Designing a nanobody against a Variovorax polyhydroxyalkanoic acid system family protein

This site mixes greasy and aromatic side chains with charged groups and exposed backbone, across helices, strands and loops. A binder has to cover the nonpolar surface without stranding the polar atoms beside it. The target is a polyhydroxyalkanoic acid system family protein from Variovorax, possibly a single domain of it. All structures and outcomes here come from a structural model, so they are plausible predictions that no experiment has checked.

Target sequence: MSEIHIERNHTLGIERAREVARGWLTKVESEYGMDCKYSEGWVSDTAKFSRPGADGTLRVTEDNFSLRMTLGFLMESYTRQIEEQITRNLDELLGDADKSG

Starting nanobody: QVQLQESGGGLVQAGGSLRLSCAASGRTSGLAVMGWFRQAPGKEREFVTAIHLRDGDTNYADSVKGRFTISRDNAKNTAYLQMNSLKPEDTAVYYCAGLSVIFAGGIWWDFYWGQGTQVTVSS

Modelled complex:
């Protein structure tokens, strides 16, 4: 099993962070075919995404995104490529949100 | 789109050997990795071994290192698992697994599973 852990600080506040996170989940669904669920909470929001061979969680707060993703054994050699793609997608959405803000 | 067909399971005495085969058919052009998982009664399915079809790189679970060998014949789209020095704890249903990877507008992957073949090691 391989793990991916990506963390990003931000200054968006929780409402804007939710918008960014939901947009990111839409890309994850369309580009990787994952099933996604978003849950709002008192302290933090949690987005769960999965498909056979990959499971992950994005935790969303007013100032932080924390992504953890686990890849199955057959996918271990693709960990770097998947990490790079997911990181780029998140950074693009964060970059766009910062510019508009 | 990829079909996996296993063969070679059976009953064997402890210390004995078996060879499993898994033939892939269908749309195999994207098939990148083949491997084996196993599931003993009352336990979760666990990884055994995998081989990357292009370069032959292999990975083994610690519990089988030195006893099991995975190989492939790309001309036949077939992976083989040679199991030596078998122990009663190797008793399980062995599942062939395949991973297809396609790079087109993103990274797409699909997993394929065989039907499973029973391996029983008597003491």
């Amino acid at each position: 099993m391989s793990e991916i852990h990506i963390e990003r600080n931000h200054t968006l506040g929780i409402e804007r962070a939710r918008e960014v996170a939901r947009g990111w989940l839409t890309k994850v669904e369309s580009e990787y075919g994952m099933d996604c669920k978003y849950s709002e909470g008192w302290v933090s929001d949690t987005a769960k995404f999965s498909r056979p061979g990959a499971d992950g969680t994005l935790r969303v707060t007013e100032d932080n995104f924390s992504l953890r993703m686990t890849l199955g054994f057959l996918m271990e050699s693709y960990t770097r490529q998947i990490e790079e793609q997911i990181t780029r997608n998140l950074d693009e959405l964060l970059g766009d949100a910062d510019k508009s803000g | 789109q990829v079909q996996l067909q296993e063969s070679g399971g059976g009953l064997v005495q402890a210390g004995g050997s078996l060879r499993l085969s898994c033939a892939a058919s269908g749309r195999t052009s994207g098939l990148a990795v083949m491997g084996w998982f196993r599931q003993a009664p009352g336990k979760e399915r666990e990884f055994v071994t995998a081989i990357h079809l292009r370069d032959g790189d292999t990975n083994y679970a610690d519990s089988v290192k030195g006893r099991f060998t995975i190989s492939r014949d790309n001309a036949k789209n077939t992976a083989y698992l040679q199991m030596n020095s078998l122990k009663p704890e190797d008793t399980a249903v062995y599942y062939c697994a395949g991973l297809s990877v396609i790079f087109a507008g993103g990274i797409w992957w699909d997993f394929y599973w065989g039907q499973g073949t029973q391996v029983t090691v008597s003491s």

Residues are numbered sequentially along each chain, without an antibody numbering scheme. Substitutions are always in the binder, and target residues are identified as such. Each variant is built from and compared with the reference, the best design up to that point.

1. In CDR3, A97 grazes target L74 and V101 rests against target Y78. What happens with A97T and V101I? The variant is predicted to bind worse. The model cannot place it reliably, so its contacts are unknown. Both substitutions add bulk, and either might crowd the interface.

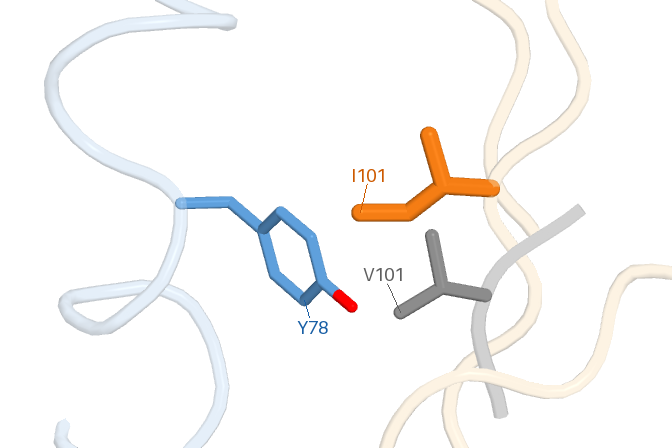
V101I beside target Y78, with the old side chain gray, the new one orange and target residues blue. Each close-up shows one of several predicted models, with close polar atoms joined by dashes; the discussion ignores those that don't recur across predictions.

2. V101 lies against target Y78, while F111, also in CDR3, covers target P52, G53, L74 and M75. How do V101P and F111H fare together? Predicted binding is worse, and no dependable pose emerges. Proline may distort the loop, or histidine may be too polar for this patch.

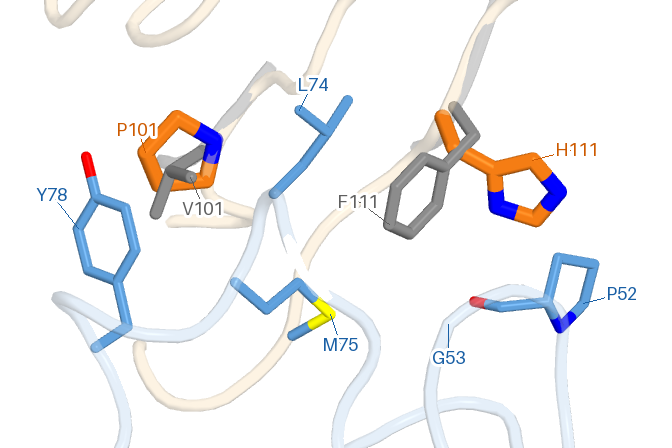
F111H and V101P, overlaid on the reference pose, with target P52, G53, L74, M75 and Y78.

3. L99 in CDR3 touches target L74, M75 and Y78, sharing the first two with F111. What follows from L99S and F111D? The pair is predicted to bind worse, with an uncertain placement. Two hydrophobic side chains become small and polar, one of them charged, which probably leaves greasy target surface poorly covered.

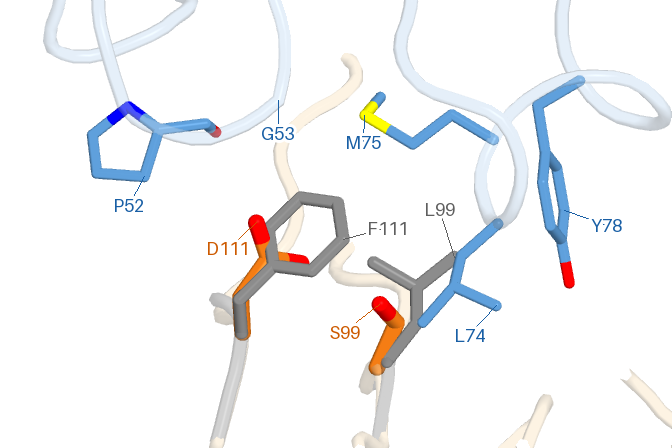
F111D and L99S, overlaid on the reference pose, with target P52, G53, L74, M75 and Y78.

4. H52 in CDR2 only brushes target S77. What does H52Q do? This variant is predicted to bind better and becomes the reference. Q52 lies against target S77 and hydrogen-bonds to it, probably because its flexible amide reaches a partner that the histidine ring does not.

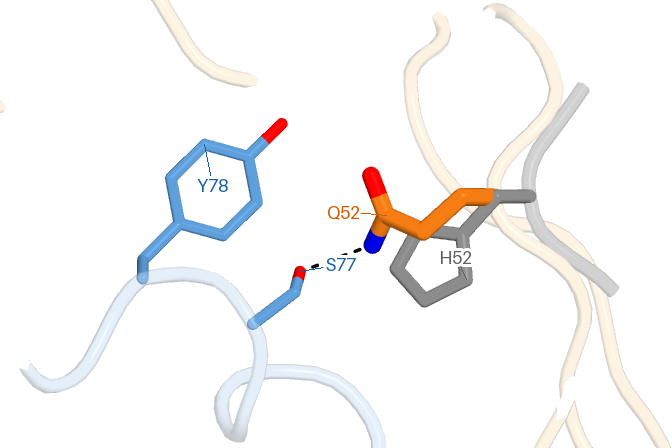
H52Q with target S77 and Y78.

5. A50 in CDR2 grazes target L74, and L99 sits against target L74, M75 and Y78. How does the design respond to A50V and L99T? It is predicted to bind better, and both substitutions carry forward. T99 hydrogen-bonds to the backbone of target L74, while V50 lightly touches target F73 and L74. Binder A97 and W113 settle against that leucine, although binder W109 loses target Y32 and M34. A closer fit around the leucine may explain the gain, but this pair alone cannot apportion credit.

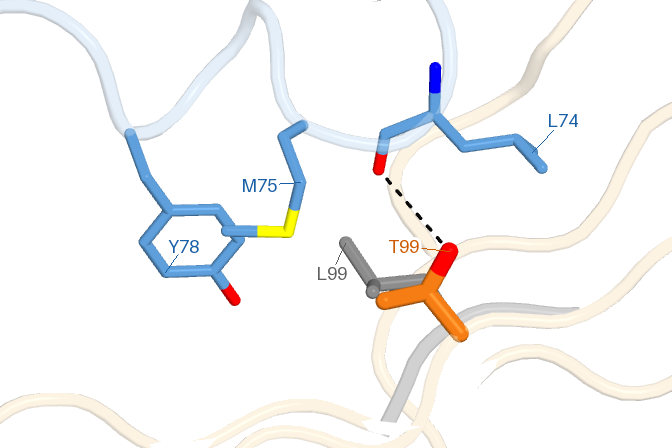
L99T with target L74, M75 and Y78.

6. V33 in CDR1 skims target L74, S77 and Y78, and G105 in CDR3 skims target E31. What comes of V33A with G105S? The model predicts much worse binding. A33 keeps only a faint contact with target L74, and S105 brushes target E31 and Q85. Binder V50 moves against target L74, but T99 loses its hydrogen bond and W113 its contact there. Valine may support neighbouring side chains, or the loop may need glycine's flexibility.

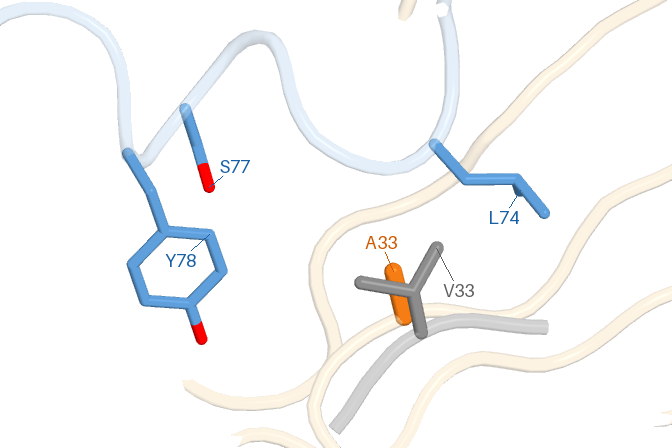
V33A with target L74, S77 and Y78.

7. A97 now rests on target L74, and F103 on target Y78 and Q81. W109 touches target R51, A54, M75 and I82 and hydrogen-bonds to target R51 and P52. What is the effect of A97D, F103I and W109P in CDR3? The variant is predicted to bind far worse and has no trustworthy pose. Proline lacks tryptophan's ring system and hydrogen-bond donors, aspartate puts charge beside a leucine, and isoleucine replaces an aromatic contact. Any of these could be responsible.

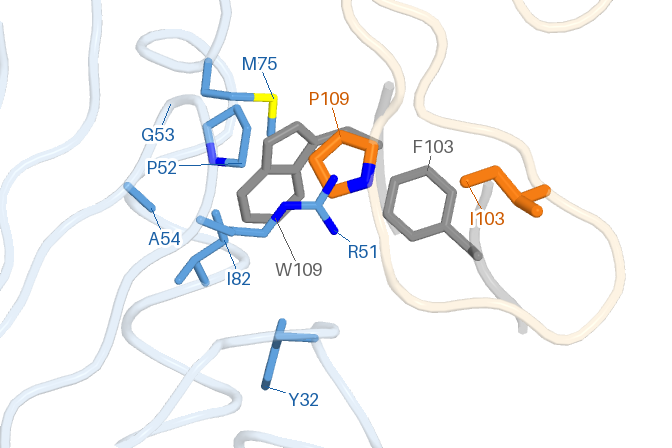
W109P and F103I, overlaid on the reference pose, with target Y32, R51, P52, A54, M75 and I82.

8. G106 in CDR3 makes a glancing contact with target E31. What does G106H do? Predicted binding is about the same, so the reference stays. H106 lies against target E31 and Y32 and hydrogen-bonds to the backbone of the former, while binder I107 trades target Q81 for Y78. The new contacts may merely repay the cost of removing water from polar groups.

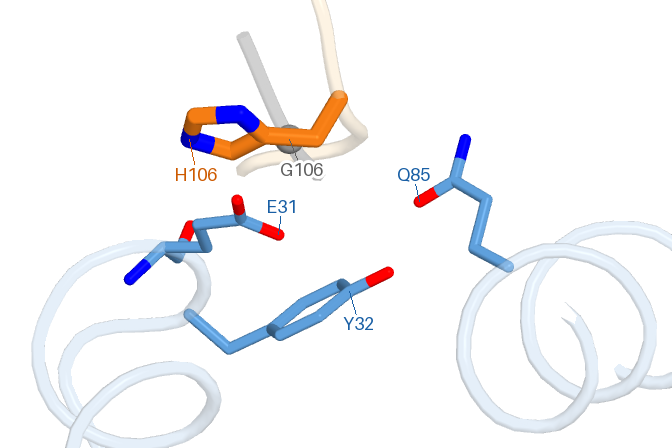
G106H with target E31, Y32 and Q85.

9. I107 in CDR3 nestles against target Y32, Q81 and I82, and F111 covers target P52, G53, L74 and M75. How do I107M and F111R turn out? Binding is predicted to be far worse, and the pose is unresolved. Arginine's charge in a nonpolar patch is a likely cause, though the more flexible methionine may contribute.

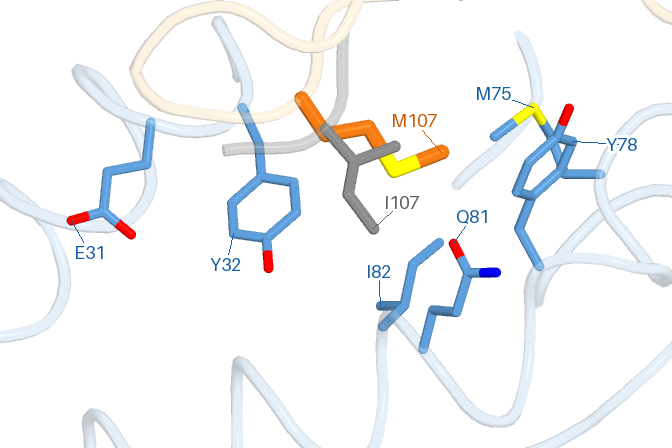
I107M with target E31, Y32, M75, Y78, Q81 and I82.

10. W108 in CDR3 lies along target E31, Y32 and G33. What happens with W108R? The variant is predicted to bind better and takes over as the reference. R108 keeps contact with target Y32 and G33 and adds a hydrogen bond to the backbone of target S30. Arginine plausibly suits this spot because it pairs a long hydrocarbon stem with a positive, hydrogen-donating tip near target E29 and E31.

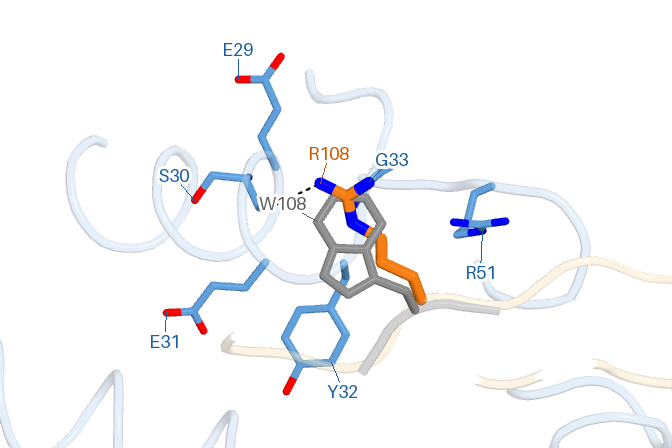
W108R with target E29, S30, E31, Y32, G33 and R51.

11. F103 leans on target Y78, D110 now only grazes target R51, and F111 covers target P52, G53, L74 and M75. What results from F103L, D110W and F111V in CDR3? The model expects far worse binding and finds no convincing pose. Losing two aromatic rings may leave too little packing, but the three substitutions cannot be judged separately here.

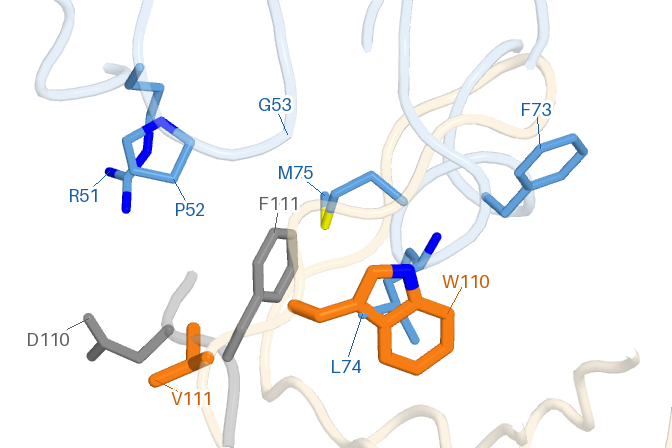
F111V and D110W, overlaid on the reference pose, with target R51, P52, G53, F73, L74 and M75.

12. T99 hydrogen-bonds to the backbone of target L74. What does T99L, a return to the starting residue, do? It is predicted to bind far worse. L99 again touches target L74, M75 and Y78. Binder V50 and W109 gain contact with target L74 and M34 respectively, and D110 forms a salt bridge with target R51. However, binder I107 and R108 lose their hydrogen bonds to the backbone of target E31 and S30, and R108 leaves target Y32. With V50 and F111 both present, leucine may be too bulky and shift the loop.

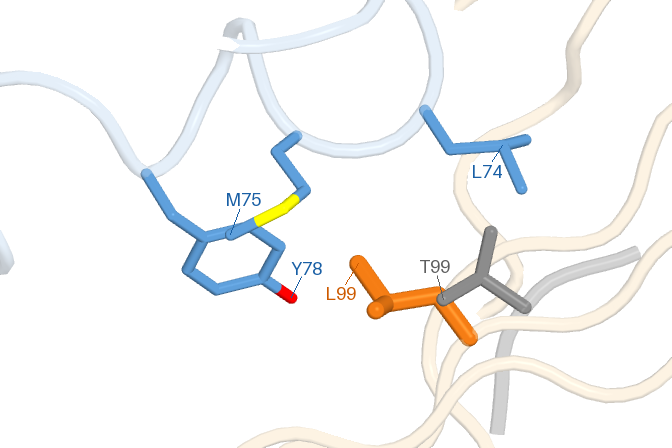
T99L with target L74, M75 and Y78.

13. V50 lightly touches target F73 and L74. I107 rests on target Y32 and Q81 and shares a backbone hydrogen bond with target E31. How do V50P and I107T fare? Far worse binding is predicted, with no reliable placement. Proline could disrupt the binder's strand, and threonine offers less hydrophobic surface than isoleucine.

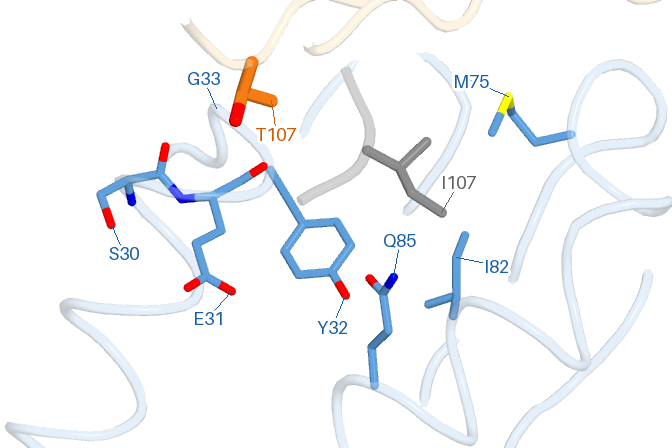
I107T, overlaid on the reference pose, with target E31, Y32, G33, M75, I82 and Q85.

14. R108 lies against target Y32 and G33 and hydrogen-bonds to the backbone of target S30. What follows from R108E? The variant is predicted to bind worse. E108 only brushes target E31, and binder I107 loses its backbone hydrogen bond to that residue while gaining target Y78. Unlike arginine or tryptophan, glutamate is probably repelled by the nearby acids, and its carboxylate cannot donate a hydrogen bond.

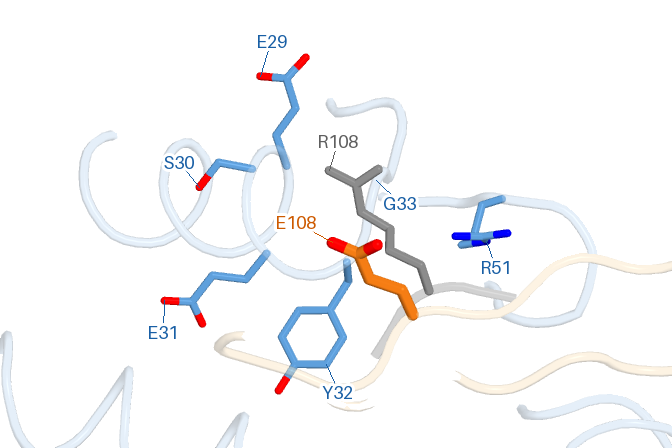
R108E with target E29, S30, E31, Y32, G33 and R51.

15. T99 hydrogen-bonds to the backbone of target L74, D110 grazes target R51, and F111 covers target P52, G53, L74 and M75. What do T99L, D110W and F111V do together? The combination is predicted to bind better and becomes the reference. L99 touches target L74, M75 and Y78, V111 keeps target P52 and L74, and W110 only skims target R51. Binder V33 and V50 close on target L74 as W113 leaves it, and I107 gains target Y78. Since T99L alone is so costly, the smaller valine may be making room for leucine. Variant 11, which has V111 beside T99, fits this idea, though it also carries F103L. The contacts do not reveal what W110 contributes.

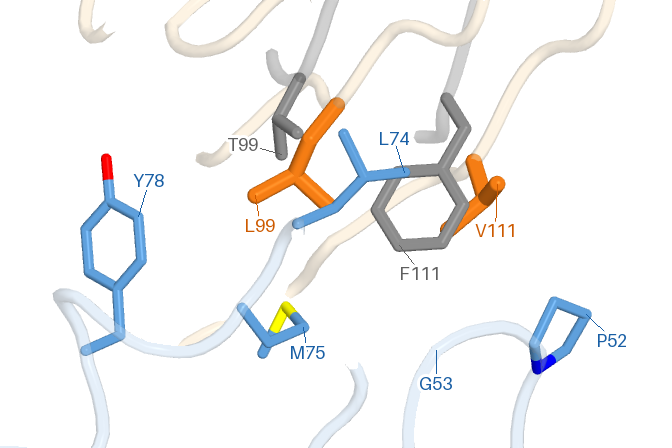
F111V and T99L with target P52, G53, L74, M75 and Y78.

16. L99 touches target L74, M75 and Y78, while R108 touches target Y32 and G33 and hydrogen-bonds to the backbone of target S30. What comes of L99Y with R108G? Predicted binding is much worse, and the model settles on no clear pose. Tyrosine may overfill the space, while glycine gives up all of arginine's side-chain interactions.

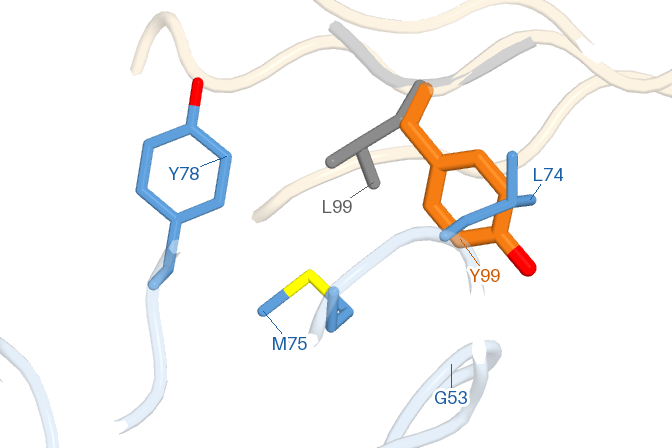
L99Y, overlaid on the reference pose, with target G53, L74, M75 and Y78.

17. V111 sits against target P52 and L74. What is the effect of V111S? This substitution is predicted to bind far worse. S111 only grazes those residues, and binder V33, I107 and W109 lose target L74, Y78 and Y32 respectively. The position appears to need a hydrophobic side chain, consistent with the poorer predictions for variants carrying histidine, aspartate or arginine there.

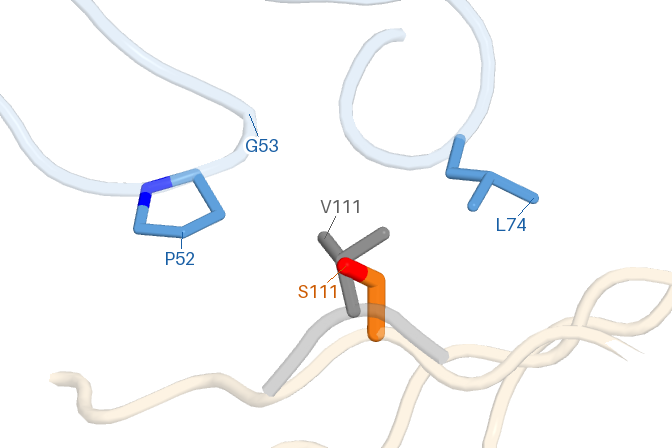
V111S with target P52, G53 and L74.

The best design overall is variant 15, which is predicted to bind far better than the start and has a confidently modelled interface. It carries A50V, H52Q, W108R, D110W and F111V, with position 99 back at leucine.

Final nanobody: QVQLQESGGGLVQAGGSLRLSCAASGRTSGLAVMGWFRQAPGKEREFVTVIQLRDGDTNYADSVKGRFTISRDNAKNTAYLQMNSLKPEDTAVYYCAGLSVIFAGGIRWWVYWGQGTQVTVSS

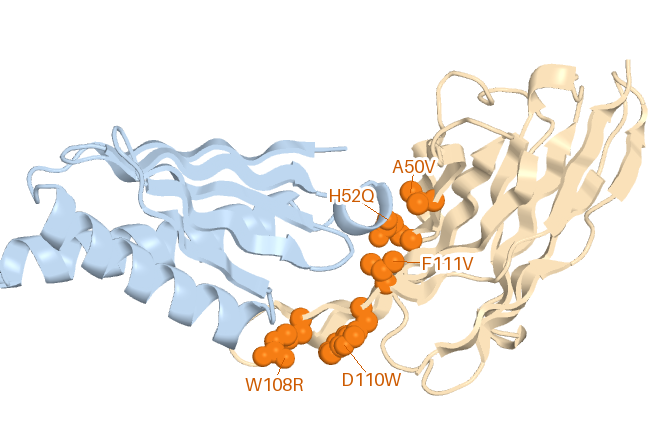
The final complex, with the target pale blue, the binder pale orange and side chains that differ from the start as orange spheres.

The predictions favor a snug hydrophobic enclosure around target L74, formed by binder V33, F37, V50, A97, L99 and V111, with F47 against target F73. Position 111 needs to be nonpolar, and its size seems coupled to position 99: with V50 present, threonine at 99 suits phenylalanine at 111, while leucine suits valine, at least alongside W110.

Binder V101, F103 and I107 cover target Y78 and nearby helix residues. Binder W109 spans target Y32, M34, R51, A54 and M75 and hydrogen-bonds to target R51 and P52. The predictions favor keeping these four, although each is altered only in combination with other substitutions.

At the polar margins, the model favors glutamine at binder position 52 to reach target S77, and arginine at 108 to reach the backbone of target S30. Binder N59 also hydrogen-bonds to target E76, while the starting salt bridge to target R51 appears dispensable. The predictions argue against polar or charged side chains at 111, an acid at 108 and overcrowding around target L74, and more tentatively against proline in the contacting segments.